# A minibinder on a TetR-family C-terminal domain

A tryptophan stands at one end of this binding site, with tyrosines beside it and a stretch of mostly nonpolar helical surface beyond. The target is a TetR family transcriptional regulator C-terminal domain-containing protein from Paenibacillus, and the binder is a 90-residue helical minibinder. Every structure here is computed, and every statement about binding is a prediction drawn from a modelled interface, with nothing measured.

Target sequence: MIKKNRTFYWVYLDFLAKASRNPVYREINQQFYDNCNAIGKEIIQLGQKEGIFAVNLSAEQTAPKIRAVIDGYLIQWLMMDRTTRKKQSAFY

Starting binder: SMWLADLVMYVKAFLIPFAIDNAFDVAEEISEKVDPDDEEAVVDELMKRYGGPDQKKTRRFIRKSYRIAKRIGKEYDKLFKAYLGESANQ

Folding the sequences together gives this model.
Amino acid sequence: MIKKNRTFYWVYLDFLAKASRNPVYREINQQFYDNCNAIGKEIIQLGQKEGIFAVNLSAEQTAPKIRAVIDGYLIQWLMMDRTTRKKQSAFY
Amino acid sequence: SMWLADLVMYVKAFLIPFAIDNAFDVAEEISEKVDPDDEEAVVDELMKRYGGPDQKKTRRFIRKSYRIAKRIGKEYDKLFKAYLGESANQ
């Protein structure tokens, strides 16, 4: 179960990397980011409407920032063993 | 359920900005306890972790965010199908 999810995340990273050499994968990857950023924008705008997020926050600009953090944390999460991750998470 | 970690990231980033937990570890923990497709069970788990003092408002946000975030799962599915299916359609 945990091992299976990590396999899917490794496939995800491999798919992203293929864009450098394969225009078909590049187009699919671009569509993925466009769609995920639009969905993320919806969640941020929902939080603004519900009074959870500041209304002066740009949802359009914030969504790709959160997407970048997700991908960055995924890479670190995959590359570090569980003991190291737990230690860093508990550090604060 | 790769989209669950994305949901956790949005929830923790805006409800408890300095929470010490890792969104991917939280998503794993939730997936081990409940079925990710059980909306109420997932919402309950997120409320335990991030609920704060305004329970009604926070629960509404998390529930609506869950429904929106499941569409990210469809985007992951598209990538995975393209990765596996390239030989089947060419």

The binder meets the target with its helices 1, 2 and 4. All substitutions are in the binder. Each mutant is built on and compared with the baseline, meaning the best design so far, beginning with the starting binder.

## Helices 1 and 4 around the target's F53 and I43

One mutant combines F14T and I68V. In the baseline, the binder's F14 on helix 1 rests against target F53 and I66, and its I68 on helix 4 lies on target I43. The pair is expected to weaken the complex, so it is not kept. The threonine only grazes target I44, G47 and F53, while the valine meets target E42 and I43. Both substitutions remove nonpolar bulk and the threonine brings a hydroxyl to a greasy patch, but their effects cannot be separated.

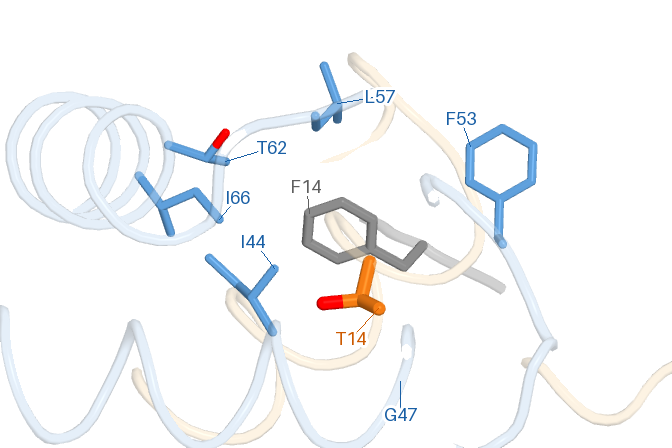
F14T near target G47, F53 and I66, with the old side chain in gray, the new one in orange and target residues in blue. Here and below, any dashes link polar atoms that lie close in one sampled model; the text goes by what most predictions agree on, which may be fewer bonds.

F14A and S65A replace that same ring and a helix 4 serine that brushes target I43 and L46. With these substitutions, the predicted affinity stays about where it was. Both are dropped. The binder's A14 still reaches target F53, its neighbor A13 joins in, and its A65 remains marginal. Small nonpolar residues can apparently cover F53 in place of the ring.

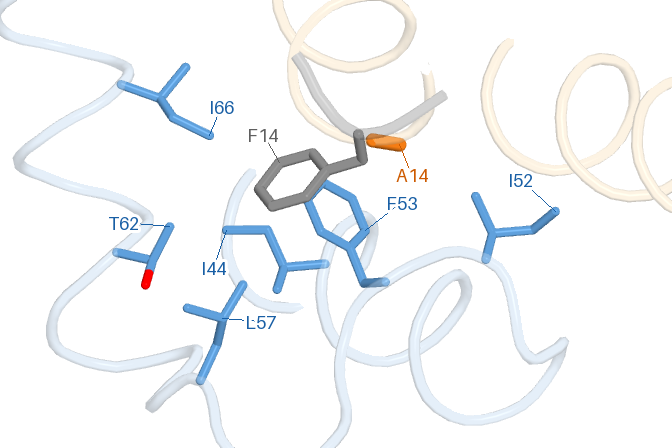
F14A beside target I52, F53 and I66.

## The C-terminal end of helix 4

L79A comes with E86Q. The binder's L79 sits among target Y12, F15 and F32, while its E86 has no lasting partner. In the model, the pair makes the binder hold the target much as before, and the baseline stands. The alanine retains only target F15, and the glutamine settles against target Y25. Either the leucine's extra reach matters little or the new contact makes up for it.

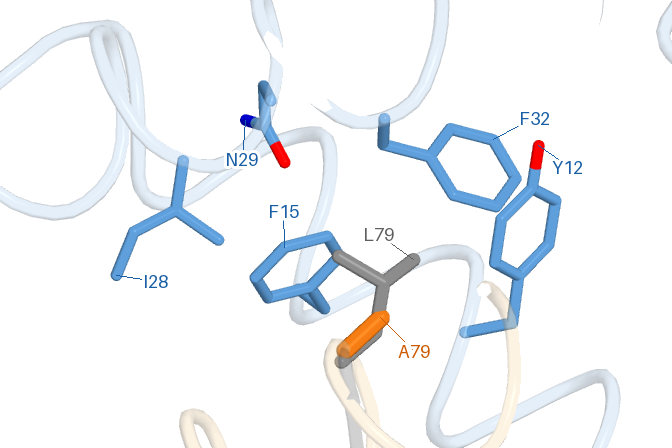
L79A among target Y12, F15 and F32.

F80L changes a binder ring that leans on target F8 and V11. Given this substitution, the model expects essentially unaltered binding, and it is not retained. Leucine reaches the same partners, which suggests that this spot takes nonpolar bulk whether or not it is aromatic.

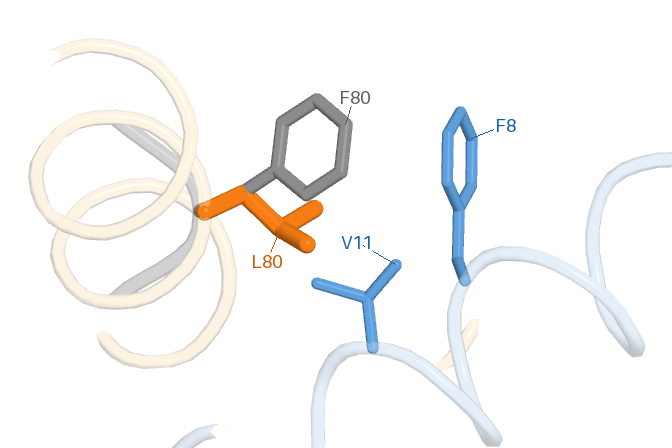
F80L next to target F8 and V11.

A82V enlarges a binder alanine that touches target F15. Under this variant, the interaction is predicted to be largely unaffected, so the alanine stays. Valine keeps F15 and adds target I28. There seems to be room for a branched side chain, but little reward for it.

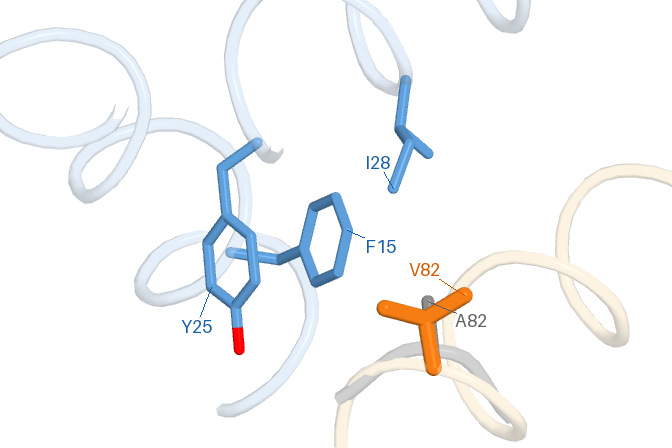
A82V with target F15, Y25 and I28.

## The aromatic patches at the target's W77 and F15

F24M alters the helix 2 residue that nestles among target Y9, I70, Y73, L74 and W77. It is expected to leave the complex about as stable, and is not carried forward. Methionine keeps these partners except I70, and the binder's E28 and E32 form salt bridges with target R82. A flexible nonpolar chain appears able to stand in for the ring.

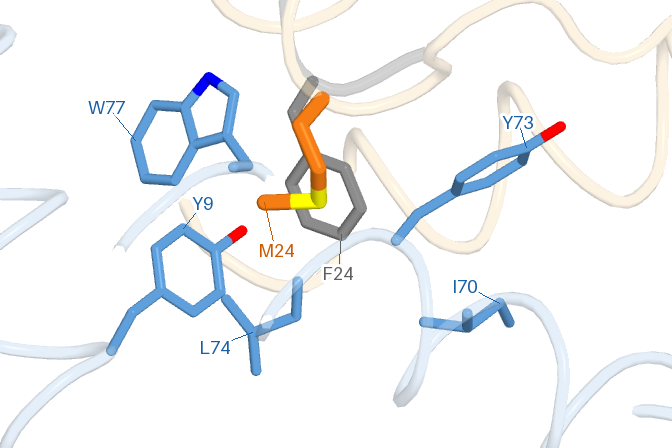
F24M among target Y9, I70, Y73, L74 and W77.

F80Y and E86Y place tyrosines on helix 4, replacing the ring that meets target F8 and V11 and the glutamate that has no steady contact. With both, the computed affinity hardly moves, and the baseline remains. The binder's Y80 keeps the same partners and its Y86 lies against target Y25. The added hydroxyl and ring seem to be accommodated without offering much.

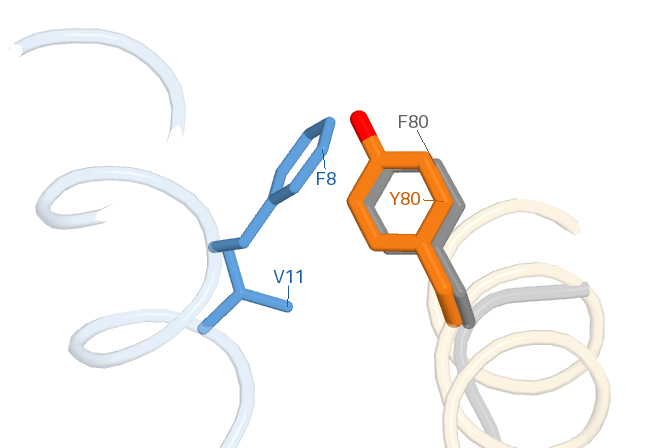
F80Y beside target F8 and V11.

F24Y is paired with Y83Q. The binder's F24 occupies the patch by target W77, while its Y83 lies along target V11, D14, F15 and K18 and hydrogen-bonds to D14. The modelled mutant binds about as well as the baseline and is set aside. The new tyrosine trades packing on target I70 for a hydrogen bond to its backbone. The glutamine gives up the bond to target D14 and rests on target F15 and Y25. That bond may be dispensable, though gains and losses could be cancelling.

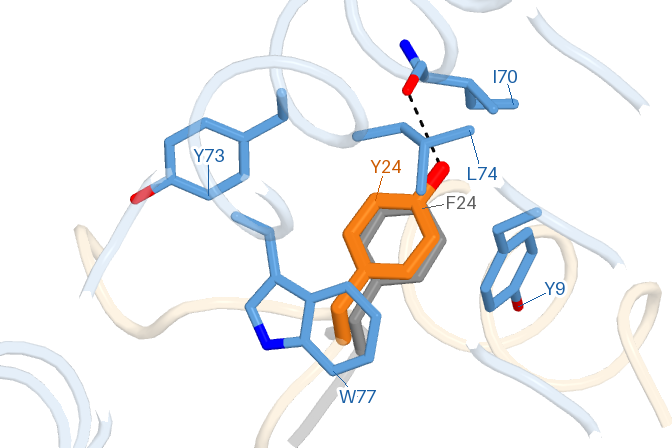
F24Y with target Y9, I70, Y73, L74 and W77.

D25L and Y83W change both ends of the interface. The binder's D25 hydrogen-bonds to target W77 and pairs with target R85, and its Y83 spans target V11 to K18. Given the two, the model expects little change in binding, so neither is kept. The leucine lies against target W77, R85, Q88 and Y92. The tryptophan shifts to target Y12, F15, Y25, I28 and N29, hydrogen-bonding to N29. Meanwhile the binder's L79 loses target F15 and its M9 loses target Y73, so the new packing may simply offset what is lost.

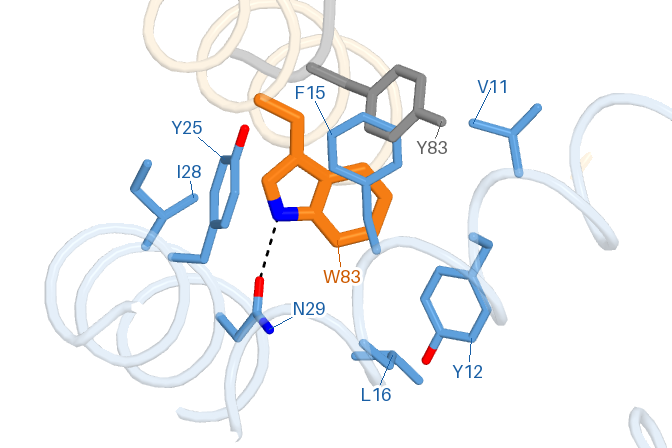
Y83W among target Y12, F15, Y25, I28 and N29.

## Charged pairs and neighboring nonpolar contacts

R60N replaces a helix 4 arginine that lies against target E50 and forms a salt bridge with it. Under this variant, the interaction should be about the same in the model, and the arginine stays. Asparagine hydrogen-bonds to E50 instead. The charge may be redundant because the binder's K64 also pairs with that glutamate.

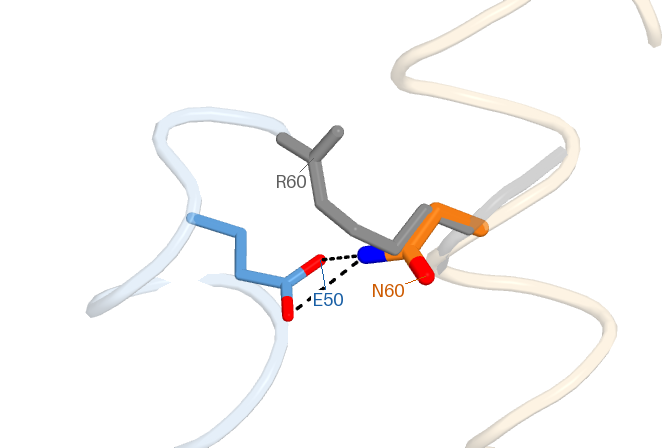
R60N facing target E50.

A5L and D6E are neighbors on helix 1. The binder's A5 only skims target Y9, while its D6 forms a salt bridge with target R67 and sits against target I70. Together they are expected to weaken the complex, and both are discarded. The leucine still only skims Y9, and the glutamate keeps the salt bridge but leaves I70. The binder's M2 loses its backbone hydrogen bond to target Y9, its M9 loses target Y73, and its F24 loses target I70. The longer side chains may unsettle the seating of helix 1, though neither can be blamed alone.

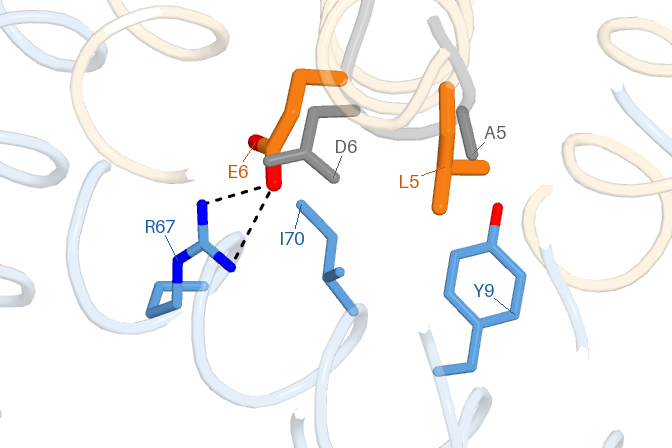
D6E and A5L near target Y9, R67 and I70.

F24T puts a small polar residue in place of the ring that contacts target Y9, I70, Y73, L74 and W77. With it, the predicted affinity holds roughly steady, and the baseline is unchanged. Threonine retains Y9 and W77 and hydrogen-bonds to the backbone of target L74, while the binder's N22 and A23 take up contact with target Y73. The neighbors appear able to compensate for a smaller side chain.

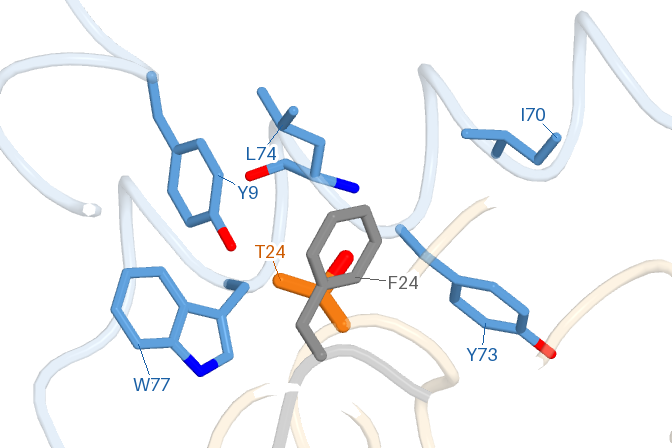
F24T beside target Y9, Y73, L74 and W77.

A69Q and L79E both fall on helix 4, where the binder's A69 just reaches target I43 and its L79 fits among target Y12, F15 and F32. The pair is predicted to make the binder hold the target far worse, and is rejected. The glutamine only grazes target I39 and I43, and the glutamate has no stable contact. Nearby, the binder's E75 loses its packing on target F32 and N35, and its R71 loses target I39. Since alanine at 79 is tolerated, a charge facing aromatic rings is a likelier cause than loss of the leucine, although A69Q may contribute.

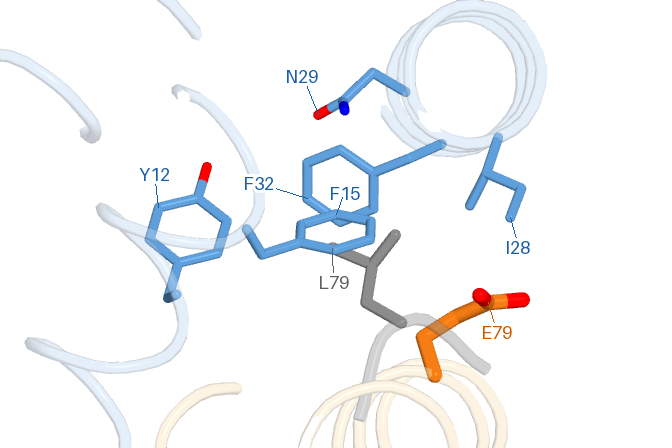
L79E by target Y12, F15 and F32.

F24I and E28Q change helix 2, where the binder's F24 fills the patch beside target W77 and its E28 rests on that tryptophan. Given both, the model expects much the same binding, and neither is adopted. Isoleucine keeps target Y9, Y73, L74 and W77, while the glutamine makes only glancing contacts. The binder's D25 also loses its salt bridge to target R85, which suggests that this polar edge is forgiving.

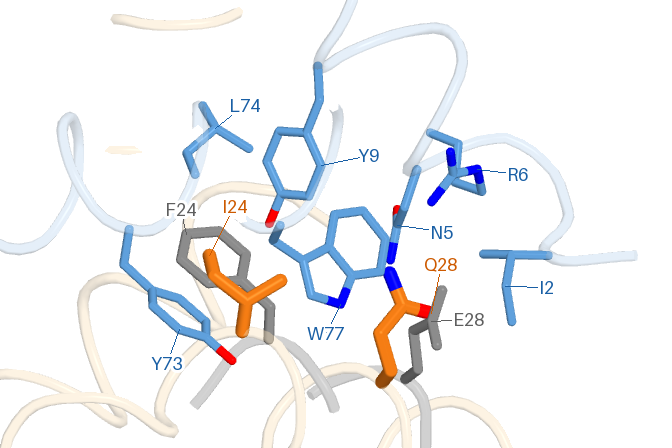
F24I and E28Q near target N5, Y9, Y73, L74 and W77.

## The rims of the interface and the face of helix 1

Y83I replaces the binder tyrosine that lies along target V11, D14, F15 and K18 and hydrogen-bonds to D14. Under this variant, the interaction is predicted to be favored, and the mutant becomes the baseline. Isoleucine touches only target F15. The binder's F80 gains target Y12, and its N22 both packs against target Y73 and hydrogen-bonds to that residue's backbone. The binder's Y76, however, loses target Y12 and R67. The contacts do not fully explain the gain. A compact nonpolar side chain may let the binder settle better, which would fit the lack of benefit from the mutants carrying glutamine or tryptophan here.

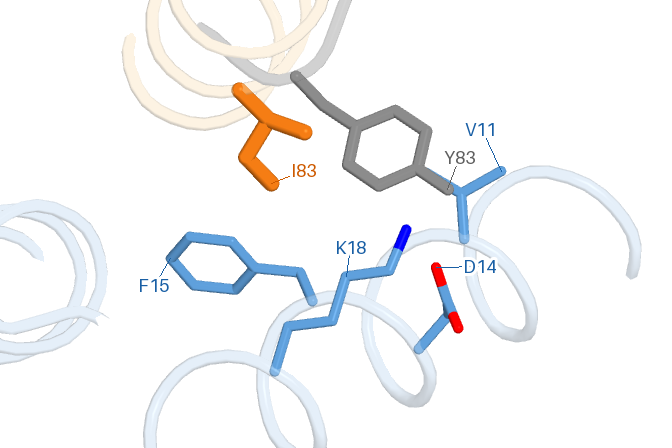
Y83I with target V11, D14, F15 and K18.

Y10F and F14G are made on this baseline, which carries Y83I. The binder's Y10 lies on target G40, I43 and I66, and its F14 here meets target F53, L57, T62 and I66. The pair is expected to strengthen the complex, and both join the baseline. The binder's F10 adds target I44, its G14 only skims target I52 and F53, and its A13 moves against F53. Its Y76 also regains target Y12. Removing a hydroxyl may suit this nonpolar patch, and removing the ring may let helix 1 sit closer, but neither substitution is tested alone.

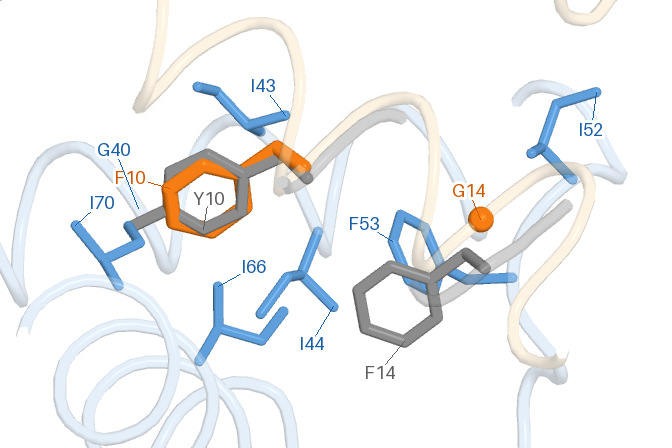
Y10F and F14G near target G40, I43, I44, F53 and I66.

I20M changes a binder loop residue that touches target A90 and makes a backbone hydrogen bond to target S89. With it, the computed affinity is about level with the baseline, and isoleucine stays. Methionine gives up both contacts and only brushes target Y73, while the backbone of the binder's D21 hydrogen-bonds to Y73. The loop seems able to exchange one light attachment for another.

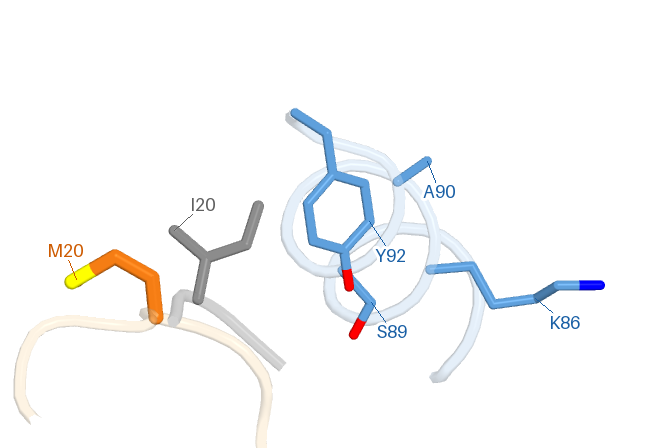
I20M near target K86, S89, A90 and Y92.

F24Y returns, now with K64R. The binder's F24 still sits in the patch by target W77, and its K64 lies on target L46 and pairs with target E50. The modelled mutant binds much like the baseline and is not kept. Tyrosine preserves the ring's contacts and adds a hydrogen bond to the backbone of target I70, and arginine does what lysine did. The binder's N22 loses its hold on target Y73, which may cancel any gain.

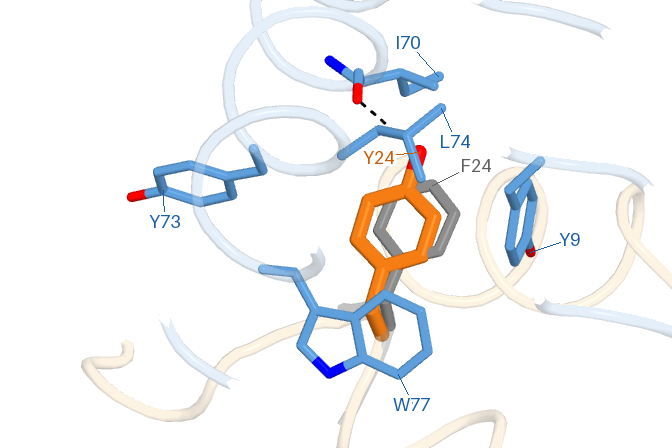
F24Y among target Y9, I70, Y73, L74 and W77.

F80L is tried on this baseline too, where the binder's F80 contacts target F8, V11 and Y12. Given the substitution, the model again expects roughly unaltered binding, so phenylalanine stays. Leucine keeps only F8, and the binder's Y76 and L79 lose target Y12 and F15, respectively. The contacts do not explain why this costs so little.

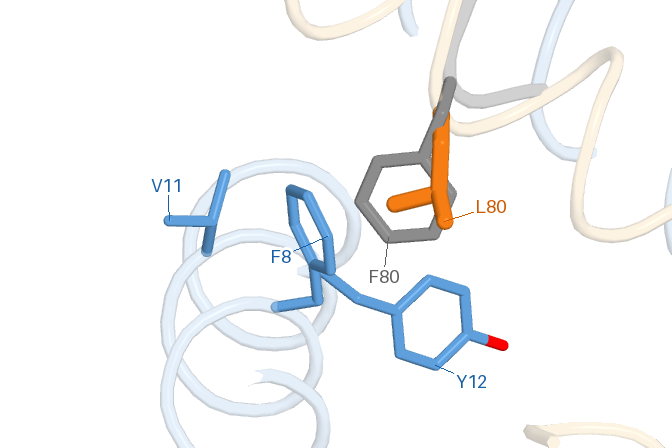
F80L beside target F8, V11 and Y12.

## The whole interface

The best design carries Y10F, F14G and Y83I. It is predicted to bind better than the starting binder, and its interface is modelled with confidence.

Final binder: SMWLADLVMFVKAGLIPFAIDNAFDVAEEISEKVDPDDEEAVVDELMKRYGGPDQKKTRRFIRKSYRIAKRIGKEYDKLFKAILGESANQ

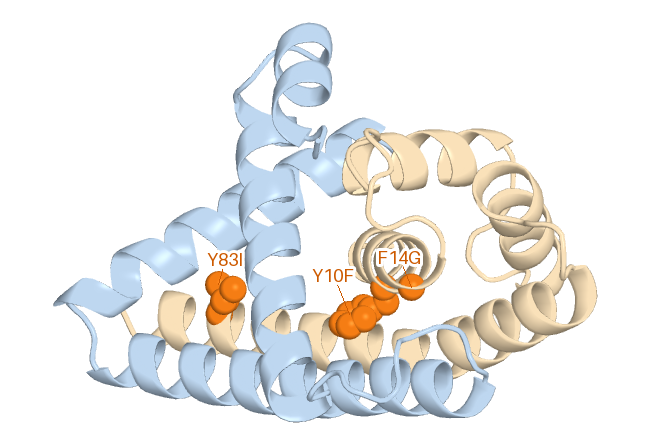
The whole final complex, with the target in pale blue, the binder in pale orange and the side chains that differ from the start as orange spheres.

The predictions favor nonpolar cover for the target's I43, I44, F53 and I66. The binder supplies it with phenylalanine at 10 and alanine at 13, alongside glycine at 14, with its F61 and I68 on the adjoining surface. On the target's aromatic face, the binder's Y76, L79 and F80 cover F8, Y12, F15 and F32, and isoleucine is the preferred residue among those tried at 83. Binder position 80 accepts leucine or tyrosine. Position 24 makes broad contact around target Y73 and W77, yet tolerates methionine, tyrosine, isoleucine and even threonine.

Polar partners complete the interface: binder D6 with target R67, binder R60 and K64 with target E50, and binder D25 with target R85. The bridges from 25 and 60 appear replaceable. Other contacts, including those of the binder's M9, F61, E75 and Y76, persist but are never tested by substitution.

The predictions argue most strongly against glutamate at binder position 79 together with glutamine at 69. They also disfavor lengthening positions 5 and 6 together, and combining threonine at 14 with valine at 68. Extra bulk or an added hydrogen bond brings no reliable predicted gain, and both improvements involve giving up an aromatic ring for something smaller.